Mutating a minibinder against a Bacillota Fic protein

The target was the filamentation induced by cAMP protein (Fic) from Bacillota.

Target sequence: MSIKFATKLQIILKGIDDENARRYRKEKVVISGAEHIPPNPIKISEQMEELINWYYEAGQDLHSVERAAKLHTDLVKIHPFIDGNGRTARVLLNFELMKDDYPIVIIKNEDRVRYYEALDKAHITEDYNDFIKLIVEASNRSLDLYLDLI

Starting binder sequence: QKIKDLFIIPLNYNGKKIYLLVLKDKNGKPRPYAFMDEDEEEQEKELKELVKLFKDYYEGLKVYIIN

This is the structural model for those sequences.
């Protein structure tokens, strides 16, 4: 793992690299339709640092798909930004998959209910299996899309 | 493995704009990916951020847009 990338990942996850709205929120938030309540803003820096440390430590012992899914899911659990949490998580998910030569994931509108339910289950119970199953299925569909184009 | 190049190929698929992304290693071996989002504006933002991560991860990465 490059020292330059480790620094860049910390900047992106701390919301420093994007002036637009990528700073850590200062407001308490709720996620519509979810049982999980994101942390109080005063806890965000600590939890984001724990996520980054996990990624470079215990996370590296996981299978690539499991690591990518947990990175995505734990980022949105913290919900560190006012906006762009889902996009950032999906970008990190696909970066991690592509880095290890796995098909990317595209979450379609028809998947949205299942996607949010799997996330909330993981957030509340730490059971990532429904989310990982969705990710594997979506990854297979992405591969099928590529095969249909060629 | 060291990736040297990223090719971005805009395509039309069933009336929707999609991107074919091809990562190539130093030997020219391709890793292709079809990238699409139903929201075209969100798709552009995600692609930009993904490319930025790859440029930071793979030192010296060359990025090509094929039109």
């Amino acid at each position: 793992m490059s020292i330059k990338f480790a620094t860049k990942l910390q900047i992106i996850l701390k919301g420093i690299d994007d002036e637009n709205a990528r700073r850590y929120r200062k407001e308490k938030v709720v996620i519509s339709g979810a049982e999980h309540i994101p942390p109080n803003p005063i806890k965000i820096s600590e939890q984001m640092e724990e996520l980054i440390n996990w990624y470079y430590e215990a996370g590296q012992d996981l299978h690539s798909v499991e690591r990518a899914a947990k990175l995505h899911t734990d980022l949105v659990k913290i919900h560190p930004f006012i906006d762009g949490n889902g996009r950032t998580a999906r970008v990190l998910l696909n970066f991690e998959l592509m880095k290890d030569d796995y098909p990317i994931v595209i979450i379609k509108n028809e998947d949205r209910v299942r996607y949010y339910e799997a996330l909330d289950k993981a957030h509340i119970t730490e059971d990532y299996n429904d989310f990982i199953k969705l990710i594997v299925e979506a990854s297979n569909r992405s591969l099928d899309l590529y095969l249909d184009l060629i | 493995q060291k990736i040297k190049d990223l090719f971005i190929i805009p395509l039309n698929y069933n009336g929707k704009k999609i991107y074919l992304l091809v990562l190539k290693d130093k030997n020219g071996k391709p890793r292709p990916y079809a990238f699409m989002d139903e929201d075209e504006e969100e798709q552009e933002k995600e692609l930009k951020e993904l490319v930025k991560l790859f440029k930071d991860y793979y030192e010296g990465l060359k990025v090509y847009i094929i039109n």

Every structure and binding outcome described here was predicted by computer, not measured.

1. The binder mutations E42->Q/F54->S gave a large predicted loss against the starting sequence, which remained the parent sequence. In the binder's helix, E42 had formed salt bridges with target R87 and R90, and F54 had rested against target F95 and M98. Neutral glutamine and small serine kept only glancing contacts, so either mutation could have been responsible.

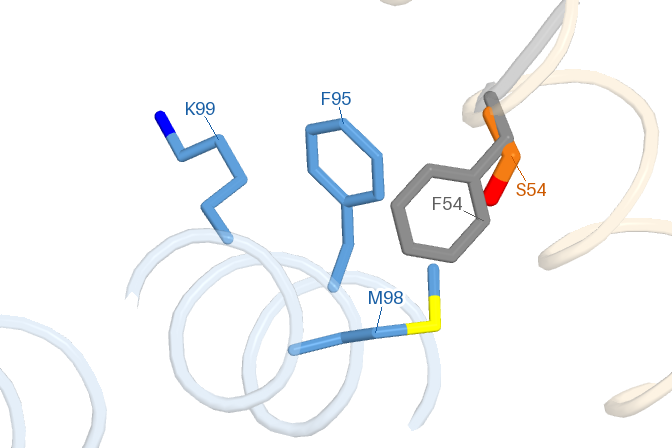
Binder F54->S near target F95, M98 and K99, with the old side chain gray, the new one orange and target residues blue. Each close-up shows one of several predicted models, with close polar atoms joined by dashes; a bond that most other predictions lack is treated as absent in the text.

2. Y13->Q/Y57->F was expected to hurt badly. On the binder's first strand, Y13 had lain against target L145, D148 and L149 and hydrogen-bonded to D148, whereas glutamine reached only L145. In the helix, F57 kept the tyrosine's contacts with target F5, F95 and K99, making position 13 the likelier cause.

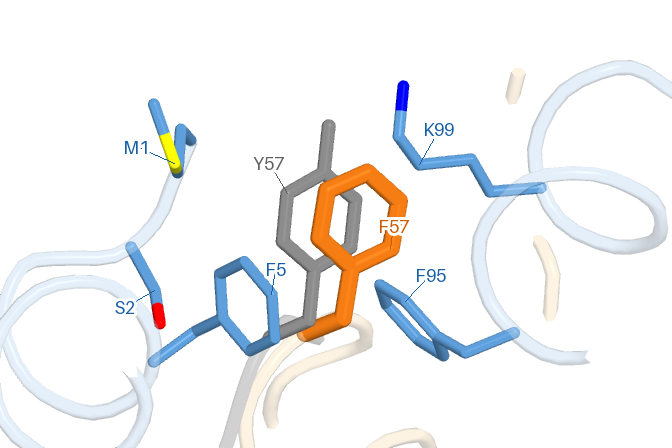
Binder Y57->F beside target F5, F95 and K99.

3. With L11->V/F54->Y, the design was expected to be a much weaker binder. Either side chain at strand position 11 only grazed target L149. Binder Y54 still met target F95 and M98 and added hydrogen bonds to the target backbone, but binder R31 and E38 each lost one. The extra hydroxyl may have shifted the fit, though it was not tested alone.

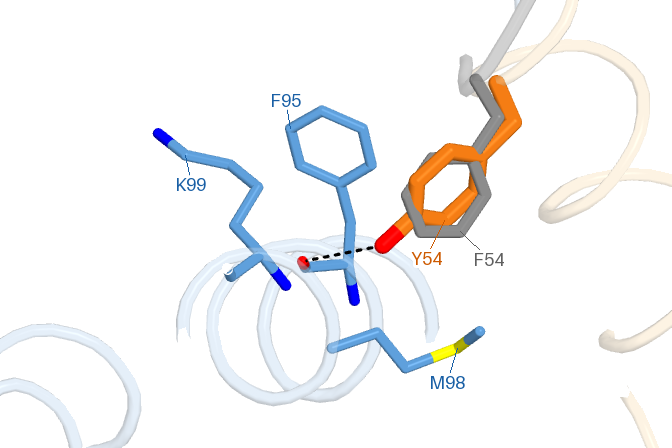
Binder F54->Y with target F95, M98 and K99.

4. Y33->Q/L53->V brought a predicted loss. On the binder's third strand, Y33 had covered target M98, P103 and I104 and hydrogen-bonded to D101 and the M98 backbone. Glutamine found other backbone partners but leaned only on M98. Helix residue V53 kept target I12 and F95 and added I16, so the missing ring seemed the more plausible explanation.

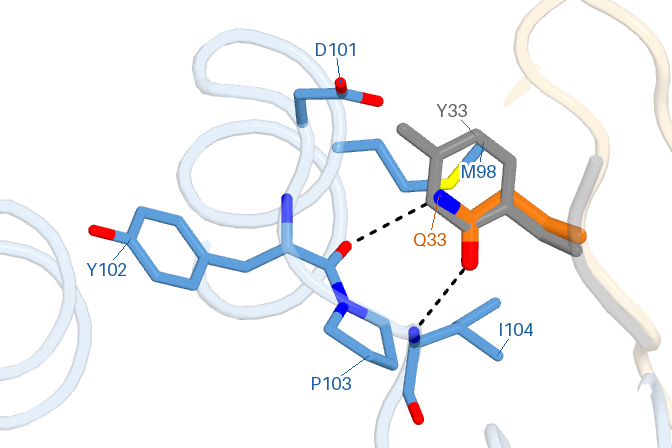
Binder Y33->Q among target M98, D101, Y102, P103 and I104.

5. E49->L was expected to help, and it entered the parent sequence. This helix position gave up salt bridges with target R22 and R87, kept target V91 and gained I16. Those nonpolar neighbors probably suited leucine better, since a charged group must shed water to sit among them and salt bridges do not always repay that cost.

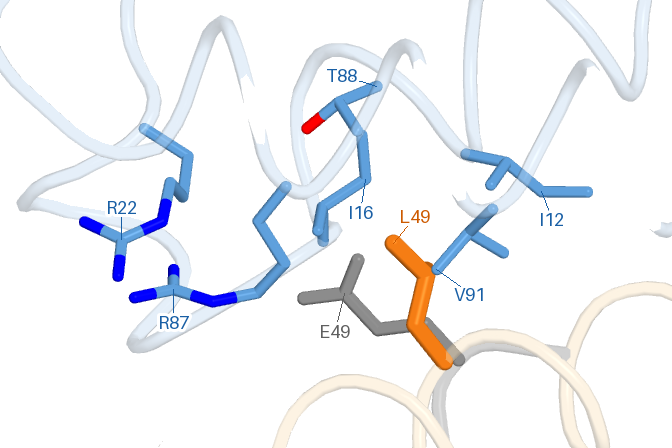
Binder E49->L near target I16, R22, R87 and V91.

6. F54->I produced a large predicted loss. Isoleucine still touched target F95 and M98, although binder M36 lost target I106. Being hydrophobic was apparently not enough here, and a flat ring may have fitted this surface better than a branched chain.

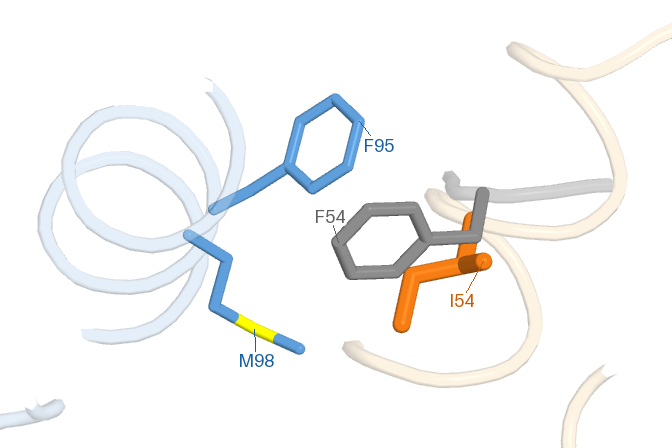
Binder F54->I against target F95 and M98.

7. The pair A34->P/M36->Q was expected to hurt. At position 34 on the third strand, proline kept target L145 but exchanged Y146 for I106. In the following binder loop, glutamine replaced methionine's nonpolar contact to target I106 with a K108 contact and backbone hydrogen bonds to I107 and N109. Either exchange could have been the costly one.

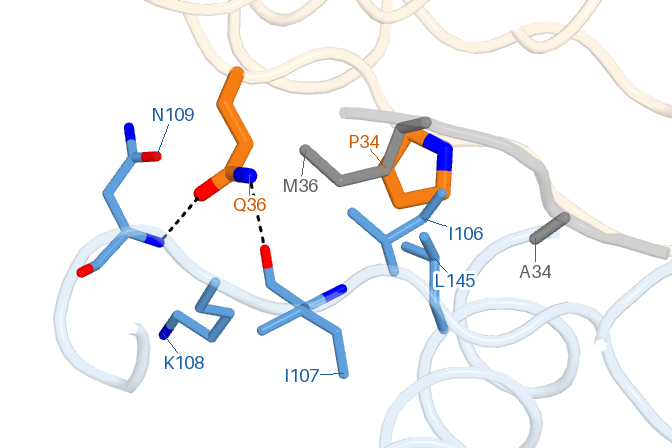
Binder A34->P/M36->Q near target I106, I107, K108, N109 and L145, with the old binder laid onto the new pose.

8. Y13->I was expected to make a far weaker binder. Isoleucine held on to target L149 but lost L145 and D148, including the hydrogen bond. This single mutation suggested that the site needed tyrosine's combination of a broad ring and a polar tip.

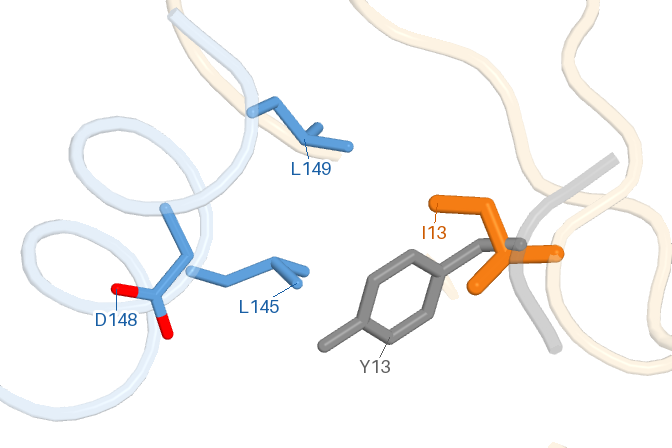
Binder Y13->I beside target L145, D148 and L149.

9. R31->K, on the third strand, led to a large predicted loss. Arginine had hydrogen-bonded to the backbone of target M98 and K99; lysine lost both bonds and formed a salt bridge with target D101. Since the charge was unchanged, arginine's reach and multiple hydrogen-bond donors were probably what mattered.

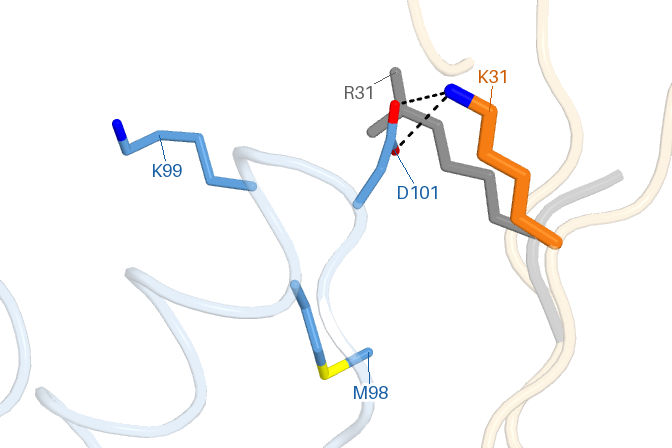
Binder R31->K with target M98, K99 and D101.

10. K45->N was expected to hurt considerably. In the helix, K45 had lain along target R87 despite their shared positive charge. Asparagine made no lasting target contact, and binder R31 lost its bond to target M98. The long side chain's contact may have been worth more than relief from repulsion.

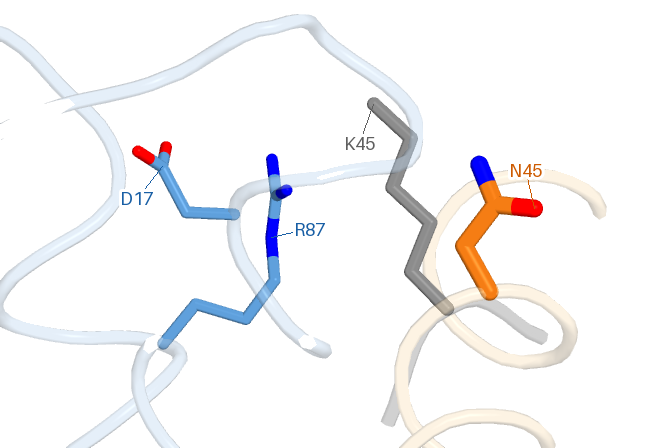
Binder K45->N near target D17 and R87.

11. For E42->Q/K45->R, the result was a predicted loss. Binder R45 stayed against target R87 and added a salt bridge to target E19, while position 42 traded salt bridges with target R87 and R90 for a hydrogen bond to R87. Removing an acid from this positively charged cluster plausibly outweighed the new pairing.

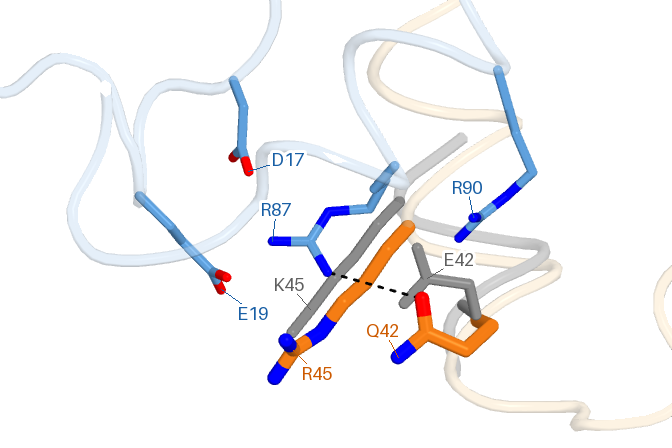
Binder E42->Q/K45->R among target D17, E19, R87 and R90.

12. A34->N came with a large predicted loss. Asparagine touched target L145 and Y146 just as alanine had, and binder Y13 no longer rested on target D148. The contacts explained little, though a polar amide may have been poorly suited to this largely nonpolar spot.

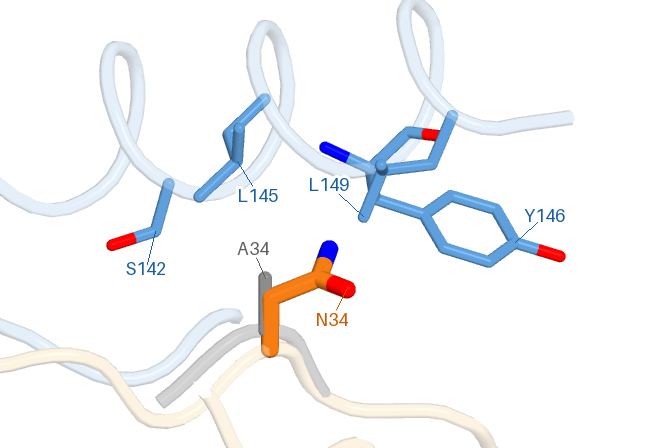
Binder A34->N beside target S142, L145, Y146 and L149.

13. The K45->S variant was expected to be a much weaker binder. Serine hydrogen-bonded to target R87 but no longer lay along it, and binder R31 and Y33 both lost bonds to the target M98 backbone. As with asparagine, a short polar group seemed unable to replace lysine's length.

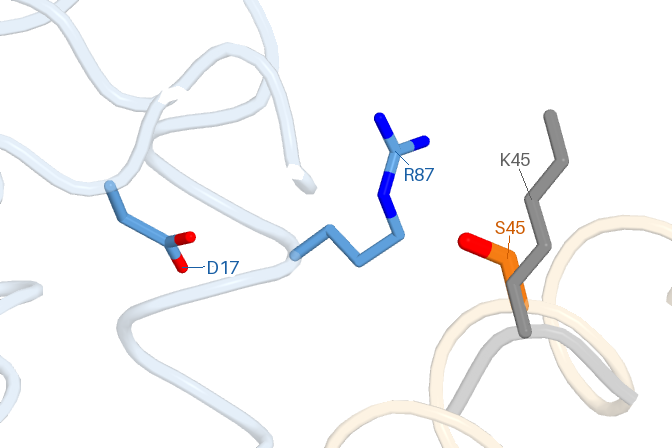
Binder K45->S with target D17 and R87.

14. E38->W was expected to hurt severely. In the loop before the helix, E38 had touched target K108 and hydrogen-bonded to both the backbone and side chain of target N109. Tryptophan instead lay against target R90, I107 and R112, while binder I18 and L20 lost target L149 and Y146. Accommodating the bulky ring may have disturbed the strands as well.

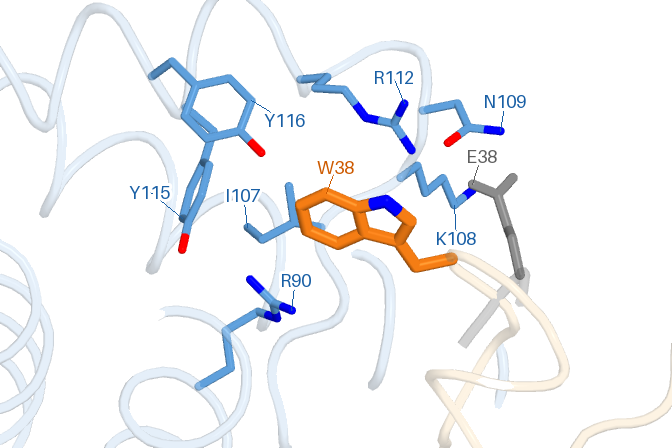
Binder E38->W among target R90, I107, K108, N109 and R112.

15. L49->M left predicted binding about the same, and the parent sequence kept leucine. Methionine preserved the contacts with target I16 and V91 and also reached D17, R87 and T88. Either nonpolar side chain appeared adequate, with no evident reward for touching more residues.

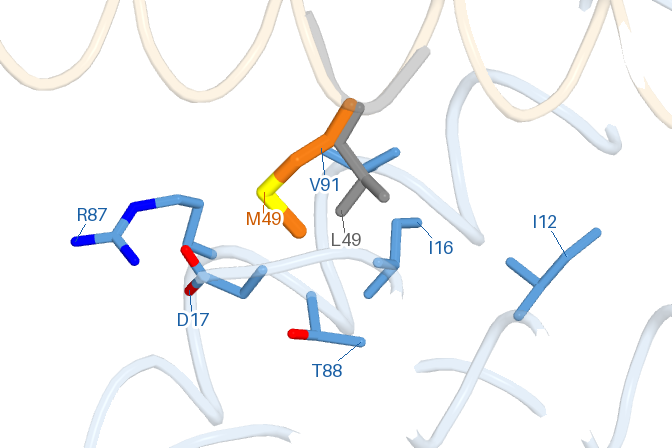
Binder L49->M near target I16, D17, R87, T88 and V91.

16. P32->I made little predicted difference and was not kept. Both residues met target Y146 from the third strand, although binder L20 lost its own contact with that ring. The position seemed to tolerate a change of nonpolar shape.

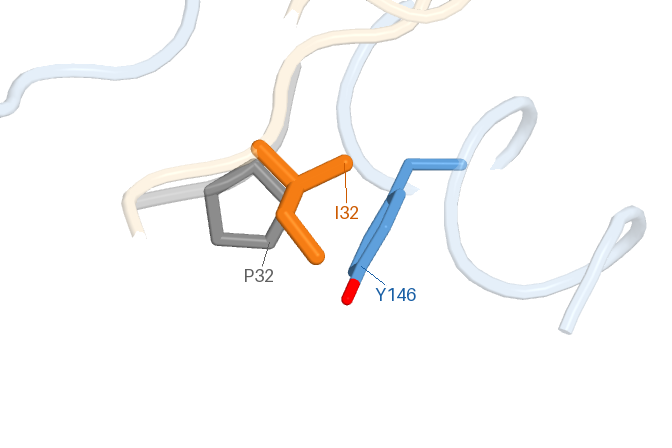
Binder P32->I against target Y146.

17. A34->P/K52->E delivered a predicted gain, and both mutations joined the parent sequence. In the helix, K52 had merely brushed target G15, whereas glutamate formed a salt bridge with target K8 and a hydrogen bond to N20. Binder L53 and D56 also picked up target K8. Binder P34 kept target L145, added S142 and, unlike in trial 7, retained Y146. The charge pairing was a plausible contributor, but neither mutation was tested alone.

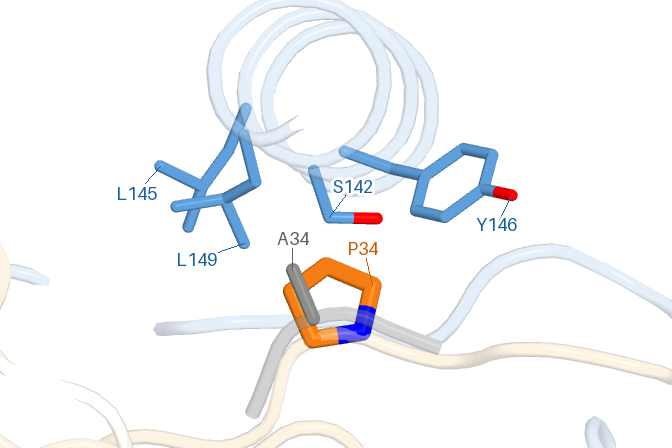
Binder A34->P beside target S142, L145, Y146 and L149.

18. I18->V/E59->P was predicted to be roughly neutral, leaving the parent sequence unchanged. On the second strand, the smaller valine still reached target L149. Binder loop position 59 had no persistent target contact before or after, which probably explained its tolerance.

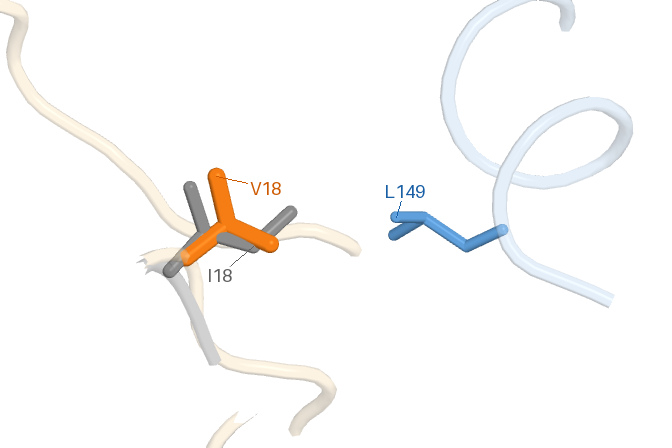
Binder I18->V next to target L149.

19. E59->D was expected neither to help nor to hurt appreciably, and it was not adopted. Shortening this acidic loop residue preserved its charge, and neither version engaged the target consistently.

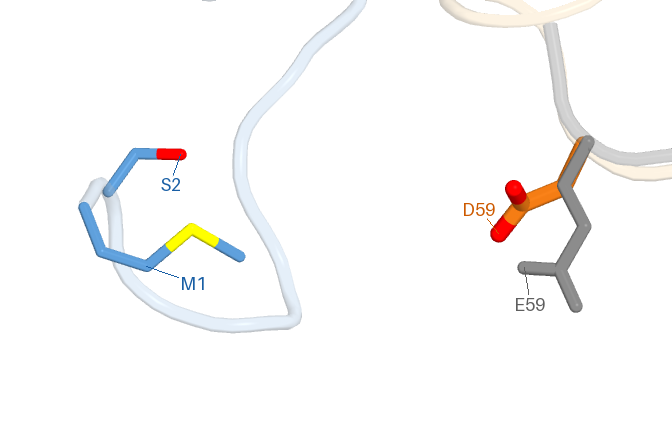
Binder E59->D with target M1 and S2.

The best design came from trial 17. It carried A34->P/E49->L/K52->E and was expected to be a much stronger binder than the starting sequence, with a confidently predicted interface.

Final binder sequence: QKIKDLFIIPLNYNGKKIYLLVLKDKNGKPRPYPFMDEDEEEQEKELKLLVELFKDYYEGLKVYIIN

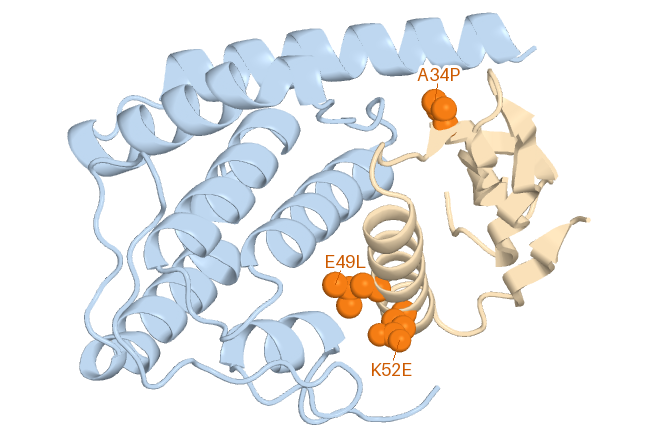
The whole final complex, with the target pale blue, the binder pale orange and side chains that differ from the start as orange spheres.

For this target, the predictions favored a binder helix with a nonpolar face: phenylalanine at 54 against target F95 and M98, leucine or methionine at 49 against target V91, and binder L50 and L53 alongside. Around that face, they favored binder E42 and E46 near target R87 and R90, a long side chain such as lysine at 45, and E52 opposite target K8, though E52 was only tested together with P34.

On the binder's strands and loop, the predictions favored tyrosine at 13 for target L145, D148 and L149, arginine at 31 beside target D101, and probably tyrosine at 33 over target M98 and I104. They also favored a compact nonpolar residue at 34 and a hydrogen-bonding glutamate at 38 facing target N109. Binder positions 18, 32 and 59 tolerated the mutations tried. The changes they argued against were replacing the rings at 13 and 54, swapping arginine for lysine at 31, shortening 45, placing an amide at 34 or a bulky ring at 38, and probably neutralizing 42.